# A minibinder for a thioesterase domain-containing protein

The target was a thioesterase domain-containing protein: MSEPFSVRITVRGYETDTQGHVNQSVYLNYAEHARWSLLQAAGISQQDLVARGVGPVALETTIRYRRELVAGDEVDVTCVFEWTAGKTFRIVQVMRRADGTVAAELTGLGGLLDLTARRMVDSPQDCFRELASDPGLFGLRPADSPSAQG

The starting binder was: SVSVSAEVYVDDDGVVRIVVSFEFPDGREITIELEVDEDDDLIVRMRGPGLDEAIRMLREVLKKFVNIPLEEFRRNAREVAREFAEEVEEAFS

Predicted structure:
């Protein structure tokens, strides 16, 4: 019964246009909120990233808009990180209304930027693993795991 | 100044895709694709360095072009592509 991490958002009236529909750029904000919520739930604050001298960056974003959202809609936004051994990772997110309808789907390719060197961190998963109190929330094994890269 | 180009693709299944590419003076290139697929779903794909900043700057442009009625997008794809490229260029002027 494993479900992906998600956050519930209630669409606010100021996020809609005169026709009552949510502006498309706001869907991107919901996705970003869910990503930061997952980081926080795993024990990584924005301040932790700053103190480590890194910041997340987006390299690619794909969003499929399926259904409009209106003020008062309850939307669950999921967030799943998918890791490789390289400098990038994928993020998969689904925005689903309470009635089960998929409103949007997003995939992203991201990485961590070393803010001083201005280059991509070689192993973002190692960085997240070191910072997180609950790396399992990202699908990462603890740092002392036999499969950890060192 | 930014160099902007736009391309339109139509495939056998009726998928219409507009690709706008722009290159900054420092050599960064960003690509934004708008696609209406055979199920009439809108897909937006964006890639390139500095994408977070680009999305912020293009918020109103994206709003305009993702809300274009499907019939207009399919019927006038080349005109839409030209307008999209012009508005992207203006946003970065």
């Amino acid at each position: 019964m494993s479900e992906p991490f998600s956050v519930r958002i209630t669409v606010r009236g100021y996020e809609t246009d005169t026709q009552g529909h949510v502006n498309q750029s706001v869907y991107l904000n919901y996705a970003e909120h869910a990503r930061w919520s997952l980081l926080q739930a795993a024990g990584i604050s924005q301040q932790d990233l700053v103190a480590r001298g890194v910041g997340p960056v987006a390299l690619e974003t794909t969003i499929r808009y399926r259904r409009e959202l209106v003020a008062g809609d309850e939307v669950d936004v999921t967030c799943v990180f998918e890791w490789t051994a390289g400098k990038t990772f994928r993020i998969v997110q689904v925005m689903r209304r309470a009635d089960g309808t998929v409103a949007a789907e997003l995939t992203g390719l991201g990485g961590l930027l070393d803010l001083t060197a201005r280059r991509m961190v070689d192993s973002p998963q190692d960085c997240f693993r070191e910072l997180a109190s609950d790396p399992g929330l990202f699908g990462l094994r603890p740092a002392d795991s036999p499969s950890a890269q060192g | 100044s930014v160099s902007v180009s736009a391309e339109v693709y139509v495939d056998d299944d009726g998928v219409v895709r507009i690709v706008v590419s722009f290159e900054f003076p420092d050599g960064r290139e960003i690509t934004i694709e708008l696609e209406v697929d055979e199920d009439d779903d809108l897909i937006v794909r964006m890639r390139g360095p500095g994408l977070d900043e680009a999305i912020r700057m293009l918020r109103e442009v994206l709003k305009k072009f993702v809300n274009i009625p499907l019939e207009e997008f399919r019927r006038n794809a080349r005109e839409v592509a030209r307008e999209f490229a012009e508005e992207v260029e203006e946003a970065f002027s």

All structures and effects on binding described here were computed, not measured in a laboratory.

## Strand 4 and the first helix

The first design made the changes I43F and V44K in binder strand 4. Of the two, the starting binder and this variant, the former was predicted to bind far better, and it remained the template, the best design so far. I43 had rested against target R64, while V44 had paired its backbone with target I63 and touched target Y65. The variant could not be placed reliably, possibly because lysine brought a charge into a nonpolar contact.

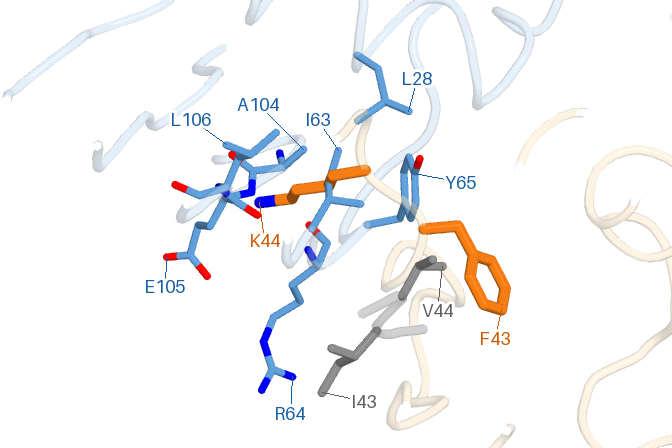
V44K and I43F, overlaid on the earlier pose near target I63, R64 and Y65, with old side chains gray, new ones orange and target residues blue. The close-ups each come from a single predicted structure, whose polar contacts are dashed; the text counts only contacts that most of the models share.

Once K63E and V66M were in the first helix, predicted affinity was higher. E63 kept the lysine's hydrogen bond and packing with target N23. M66 touched target Q24, as valine had, and also reached target Y65, which binder V44 no longer touched. Binder M46 gained contact with target L28. The longer, flexible methionine may have filled this region better, although neither change was tested alone. This design became the template.

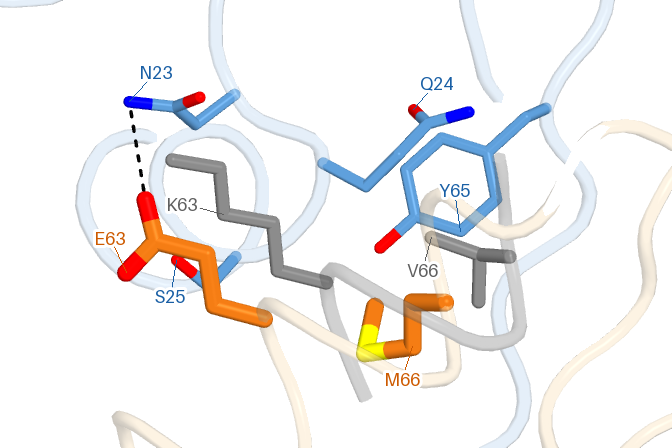
K63E and V66M beside target N23, Q24, S25 and Y65.

After D37W in strand 3 and I55L in the first helix, the binder was predicted to hold the target far more loosely than the template did. D37 had formed a salt bridge with target R64, and I55 had grazed target L28. Neither replacement made a lasting contact, and the lost charge pair plausibly contributed.

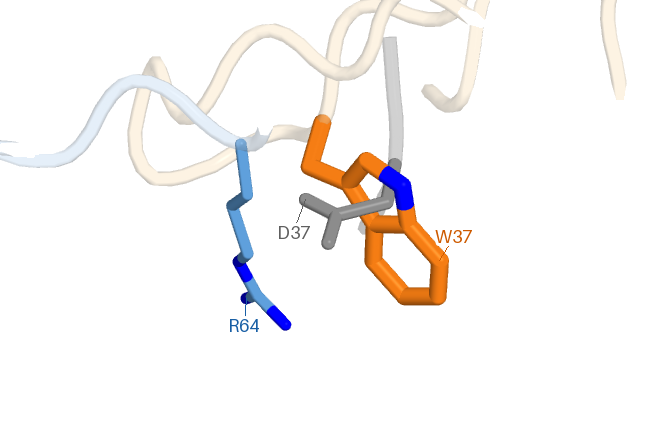
D37W beside target R64.

In the design with E63S and V80I, the modelled interaction was strengthened, and both changes entered the template. The small serine kept the hydrogen bond to target N23 but gave up the packing. Position 80, in the second helix, had no stable target contact with either residue, so the contacts did not explain the gain.

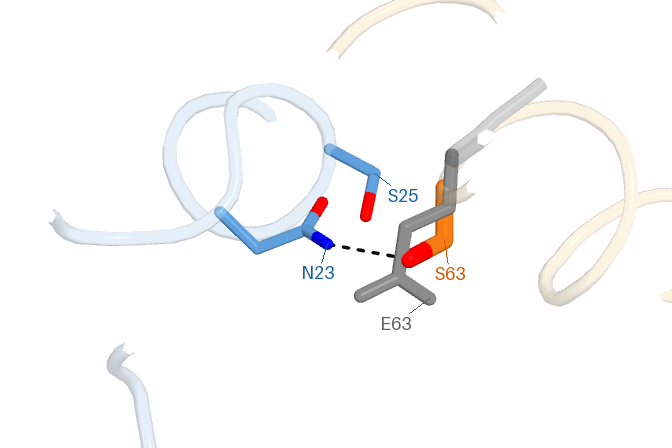
E63S beside target N23 and S25.

## Outside the interface

Between the template and a design carrying D11E in strand 1 and E89D in the second helix, the prediction favored neither, and the template was kept. Both changes preserved a negative charge at positions that did not engage the target before or after.

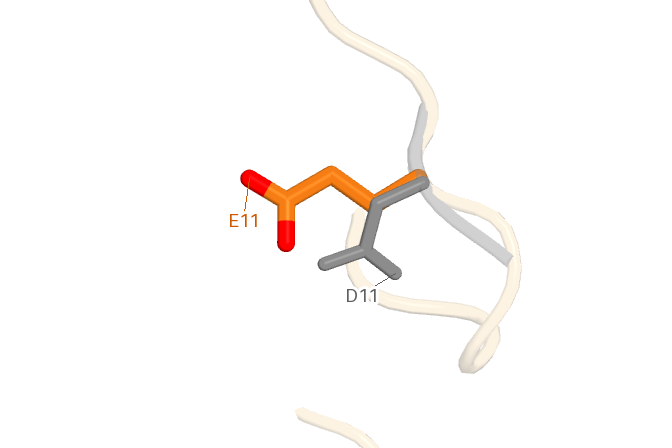
D11E, with no target residue near enough to be drawn.

## Along the paired strands

With I43F in strand 4 and L51N in the first helix, predicted affinity was much lower. F43 still lay against target R64. L51 had packed against target A58 and E60, whereas asparagine made a hydrogen bond to the backbone of that alanine, and binder D52 lost its own bond there. Salt bridges from binder D37 to target R64 and binder D41 to target R66 also disappeared. New packing between binder V44 and target I63 apparently did not compensate.

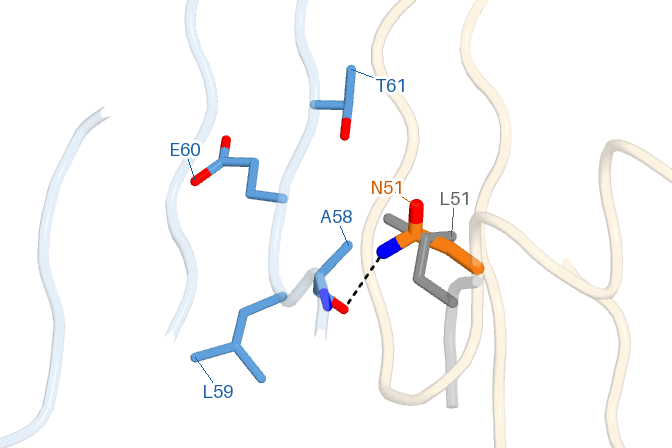
L51N beside target A58, L59, E60 and T61.

After R47Y in strand 4 and D52E in the first helix, the computed hold was looser than the template's. Tyrosine lay against target E60 as arginine had. D52 had touched target A58 and bonded to its backbone, but E52 only brushed target V57 and A58. Glutamate's extra carbon may have carried the same charge out of hydrogen-bonding position.

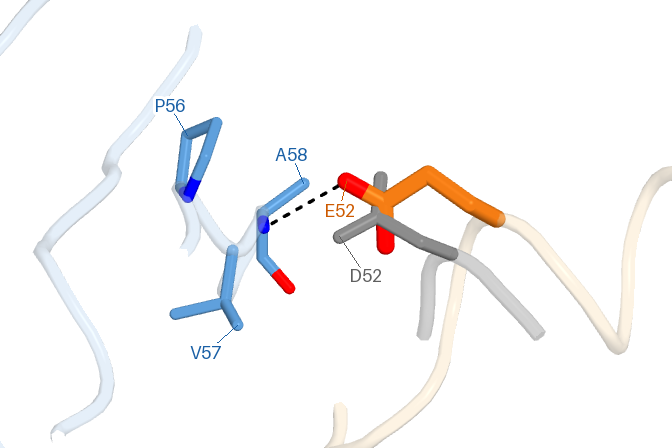
D52E beside target P56, V57 and A58.

In the design with L42K and R45E, both in strand 4, the predicted interaction was weakened. L42 had shared backbone hydrogen bonding and packing with target Y65, whereas K42 only skimmed target Y65 and R66. E45 kept the arginine's contact with target T62 and added packing and a salt bridge with target R64. The binder sat in a different pose, and the new charge pair may have been a poor trade for pairing at the strand's end.

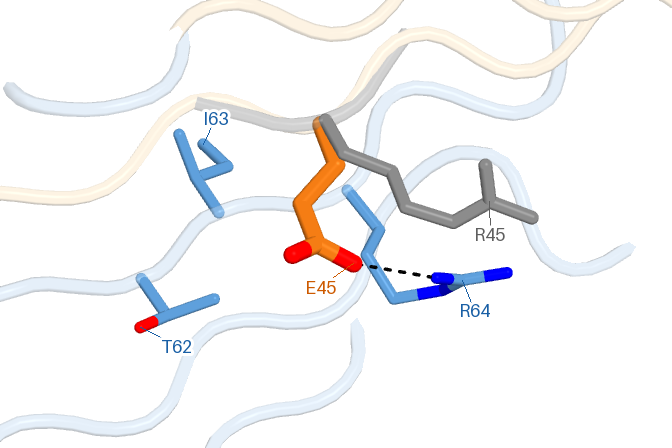
R45E near target T62, I63 and R64, with the old binder overlaid on the new pose.

Set against a design with L42T and M46T in the same strand, the template was by far the better predicted binder. T42 retained the leucine's contacts with target Y65. T46 kept its backbone bond to target T61 but lost the methionine's packing against target L28 and T61, probably for lack of reach. Binder D52 and N67 also lost their bonds to the target backbone, although binder R47 gained a salt bridge with target E60.

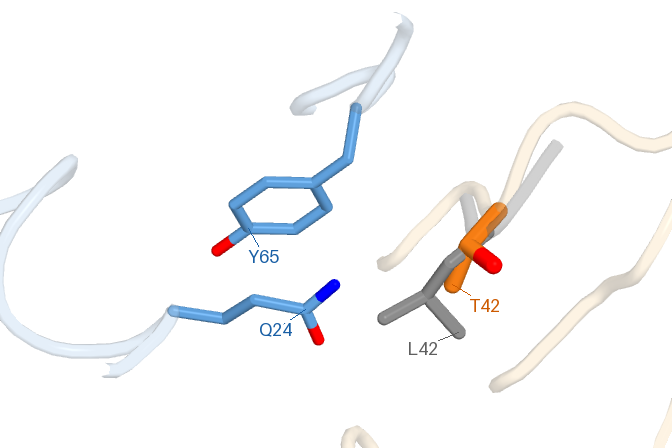
L42T beside target Q24 and Y65.

Once L42A and G48Q were in the sequence, computed affinity fell steeply. A42 still paired with and touched target Y65, and Q48, in the loop after strand 4, kept the glycine's backbone bond to target L59. The pose shifted, however, separating binder L51 from target A58 and E60 and breaking the bond from binder D52 to target A58. The loop may have needed glycine's flexibility, or alanine may have offered too little nonpolar surface.

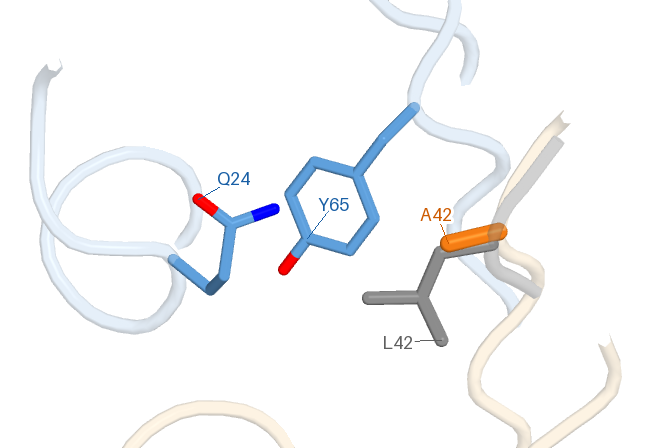
L42A beside target Q24 and Y65.

After M46L and D52N, the binder was expected to grip less tightly than the template. L46 preserved the bond and packing with target T61, but the shorter, branched side chain no longer reached target L28. The neutral N52 lost the aspartate's hydrogen bond to the backbone of target A58 and only grazed that residue and target E32. Either loss could have mattered.

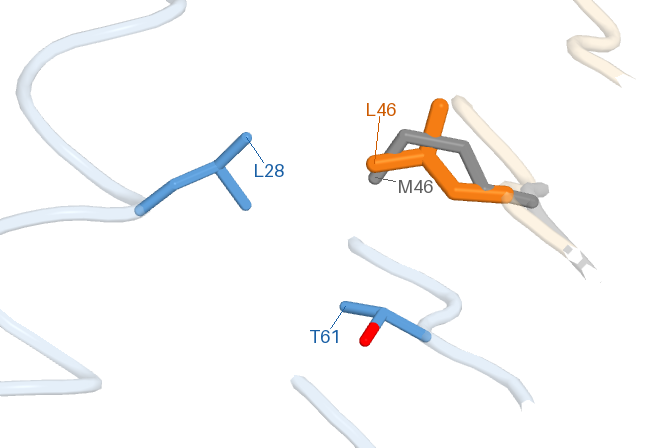
M46L beside target L28 and T61.

In the design with I43V and M46H, the modelled interaction was greatly weakened. V43 still touched target R64, and H46 kept the contacts with target T61 but not L28. The binder shifted, and its L51 packing and D52 hydrogen bond around target A58 were lost. A rigid, polar ring was probably a poor substitute for methionine, though the smaller valine may have contributed.

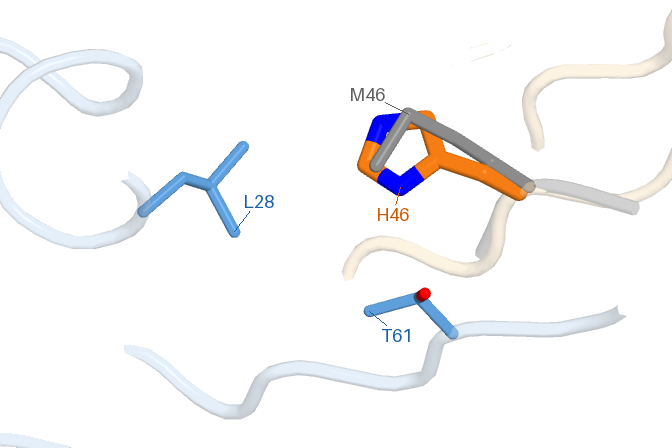
M46H beside target L28 and T61.

## Around target N23 and Q24

The next design combined L42A with N67Q in the first helix, and the prediction strongly preferred the template. Alanine again kept the contacts with target Y65. N67 had packed against target N23 and Q24 and bonded to the latter's backbone, whereas the longer glutamine only formed a hydrogen bond with target N23. The amide's exact position may have mattered, but its effect could not be separated from that of trimming the leucine.

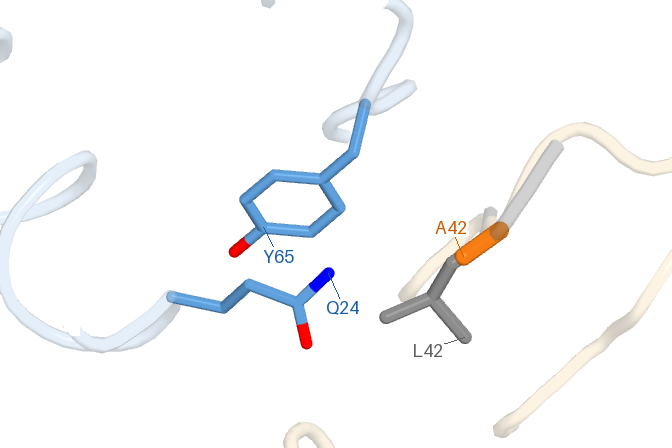
L42A with target Q24 and Y65.

With S63Y in the first helix and V88I in the second, predicted affinity rose, and this design became the template. Serine had offered only a hydrogen bond to target N23; tyrosine bonded to it through its own backbone and packed against it as well. Binder M66 gained contact with target L28, and binder N67 a hydrogen bond to target D17. Position 88 made no lasting target contact in either form. The broad aromatic ring may have helped seat the helix, although an indirect effect of I88 remained possible.

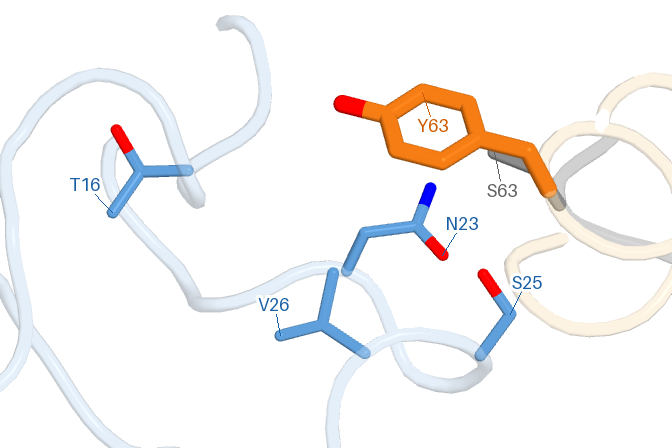
S63Y among target T16, N23, S25 and V26.

After L42I and N67M, the modelled hold was far looser than that of the new template. Isoleucine, which branches closer to the backbone, kept the contacts with target Y65 but lost the leucine's contact with target Q24. Methionine could not reproduce the asparagine's hydrogen bonds to target D17 and Q24 and scarcely met either residue. The bond from binder Y63 to target N23 and the packing of binder M46 against target L28 also vanished, suggesting that the whole patch had loosened.

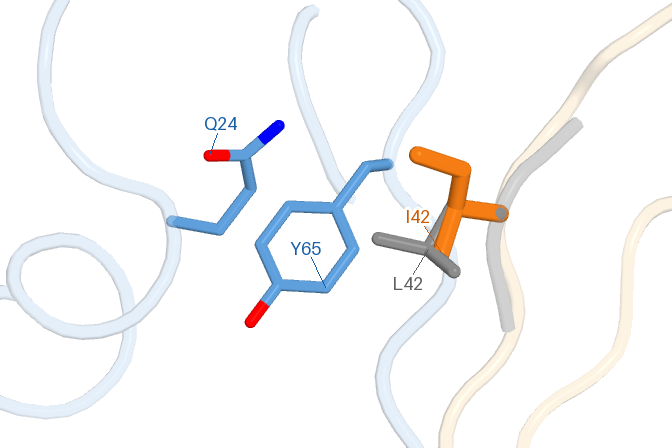
L42I beside target Q24 and Y65.

In the design with R45K and Y63R, the predicted interaction was weakened. K45 touched target T62 as arginine had. R63 only brushed target N23 and S25, giving up the tyrosine's packing and hydrogen bond, and binder N67 lost its bond to target D17. A flexible, positively charged side chain perhaps fitted this site less well than the ring.

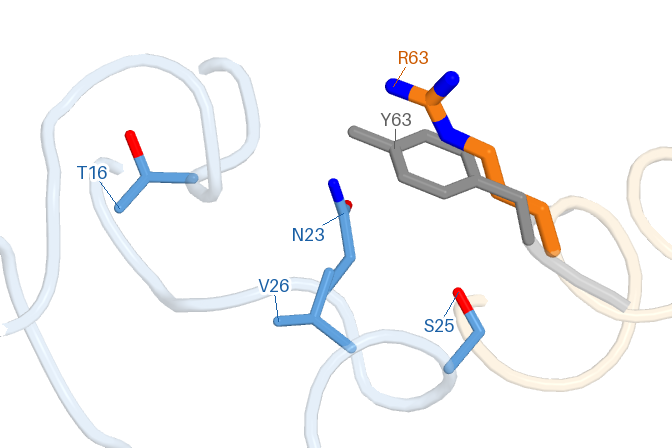
Y63R among target T16, N23, S25 and V26.

## The interface as a whole

The best design overall differed from the start by K63Y, V66M, V80I and V88I. It was predicted to bind far better than the starting binder, through a confidently modelled interface.

Its sequence was: SVSVSAEVYVDDDGVVRIVVSFEFPDGREITIELEVDEDDDLIVRMRGPGLDEAIRMLREVLYKFMNIPLEEFRRNAREIAREFAEEIEEAFS

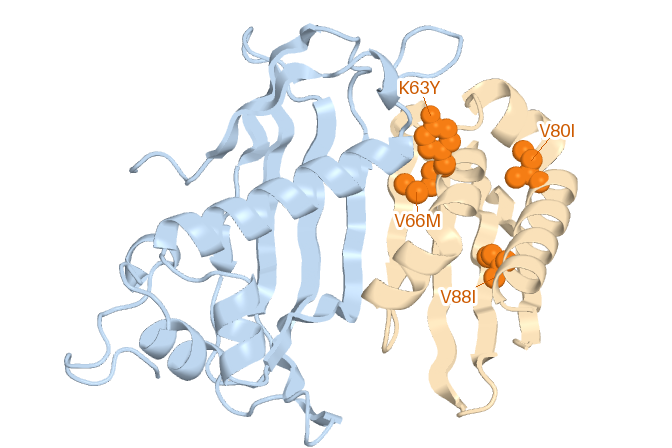
The final complex, with the target pale blue, the binder pale orange and side chains that differ from the start as orange spheres.

The predictions favored a binder whose backbone at positions 42, 44, 46 and 48 paired with target Y65, I63, T61 and L59. Pairing alone was not enough: the preferred designs had nonpolar L42, V44 and L51, a long M46 reaching target L28, and glycine at 48. Acidic D37 and D41 met the target's arginines at 64 and 66. On the first helix, the predictions favored short hydrogen-bonding side chains, D52 and N67, alongside an aromatic Y63 and a flexible, nonpolar M66.

Because changes came in pairs, each preference remained an inference. The predictions argued against charges at binder positions 42 and 44, replacing L42 or M46 even with similar residues, lengthening D52 or N67, removing the acid at 37, and placing a positive charge at 63.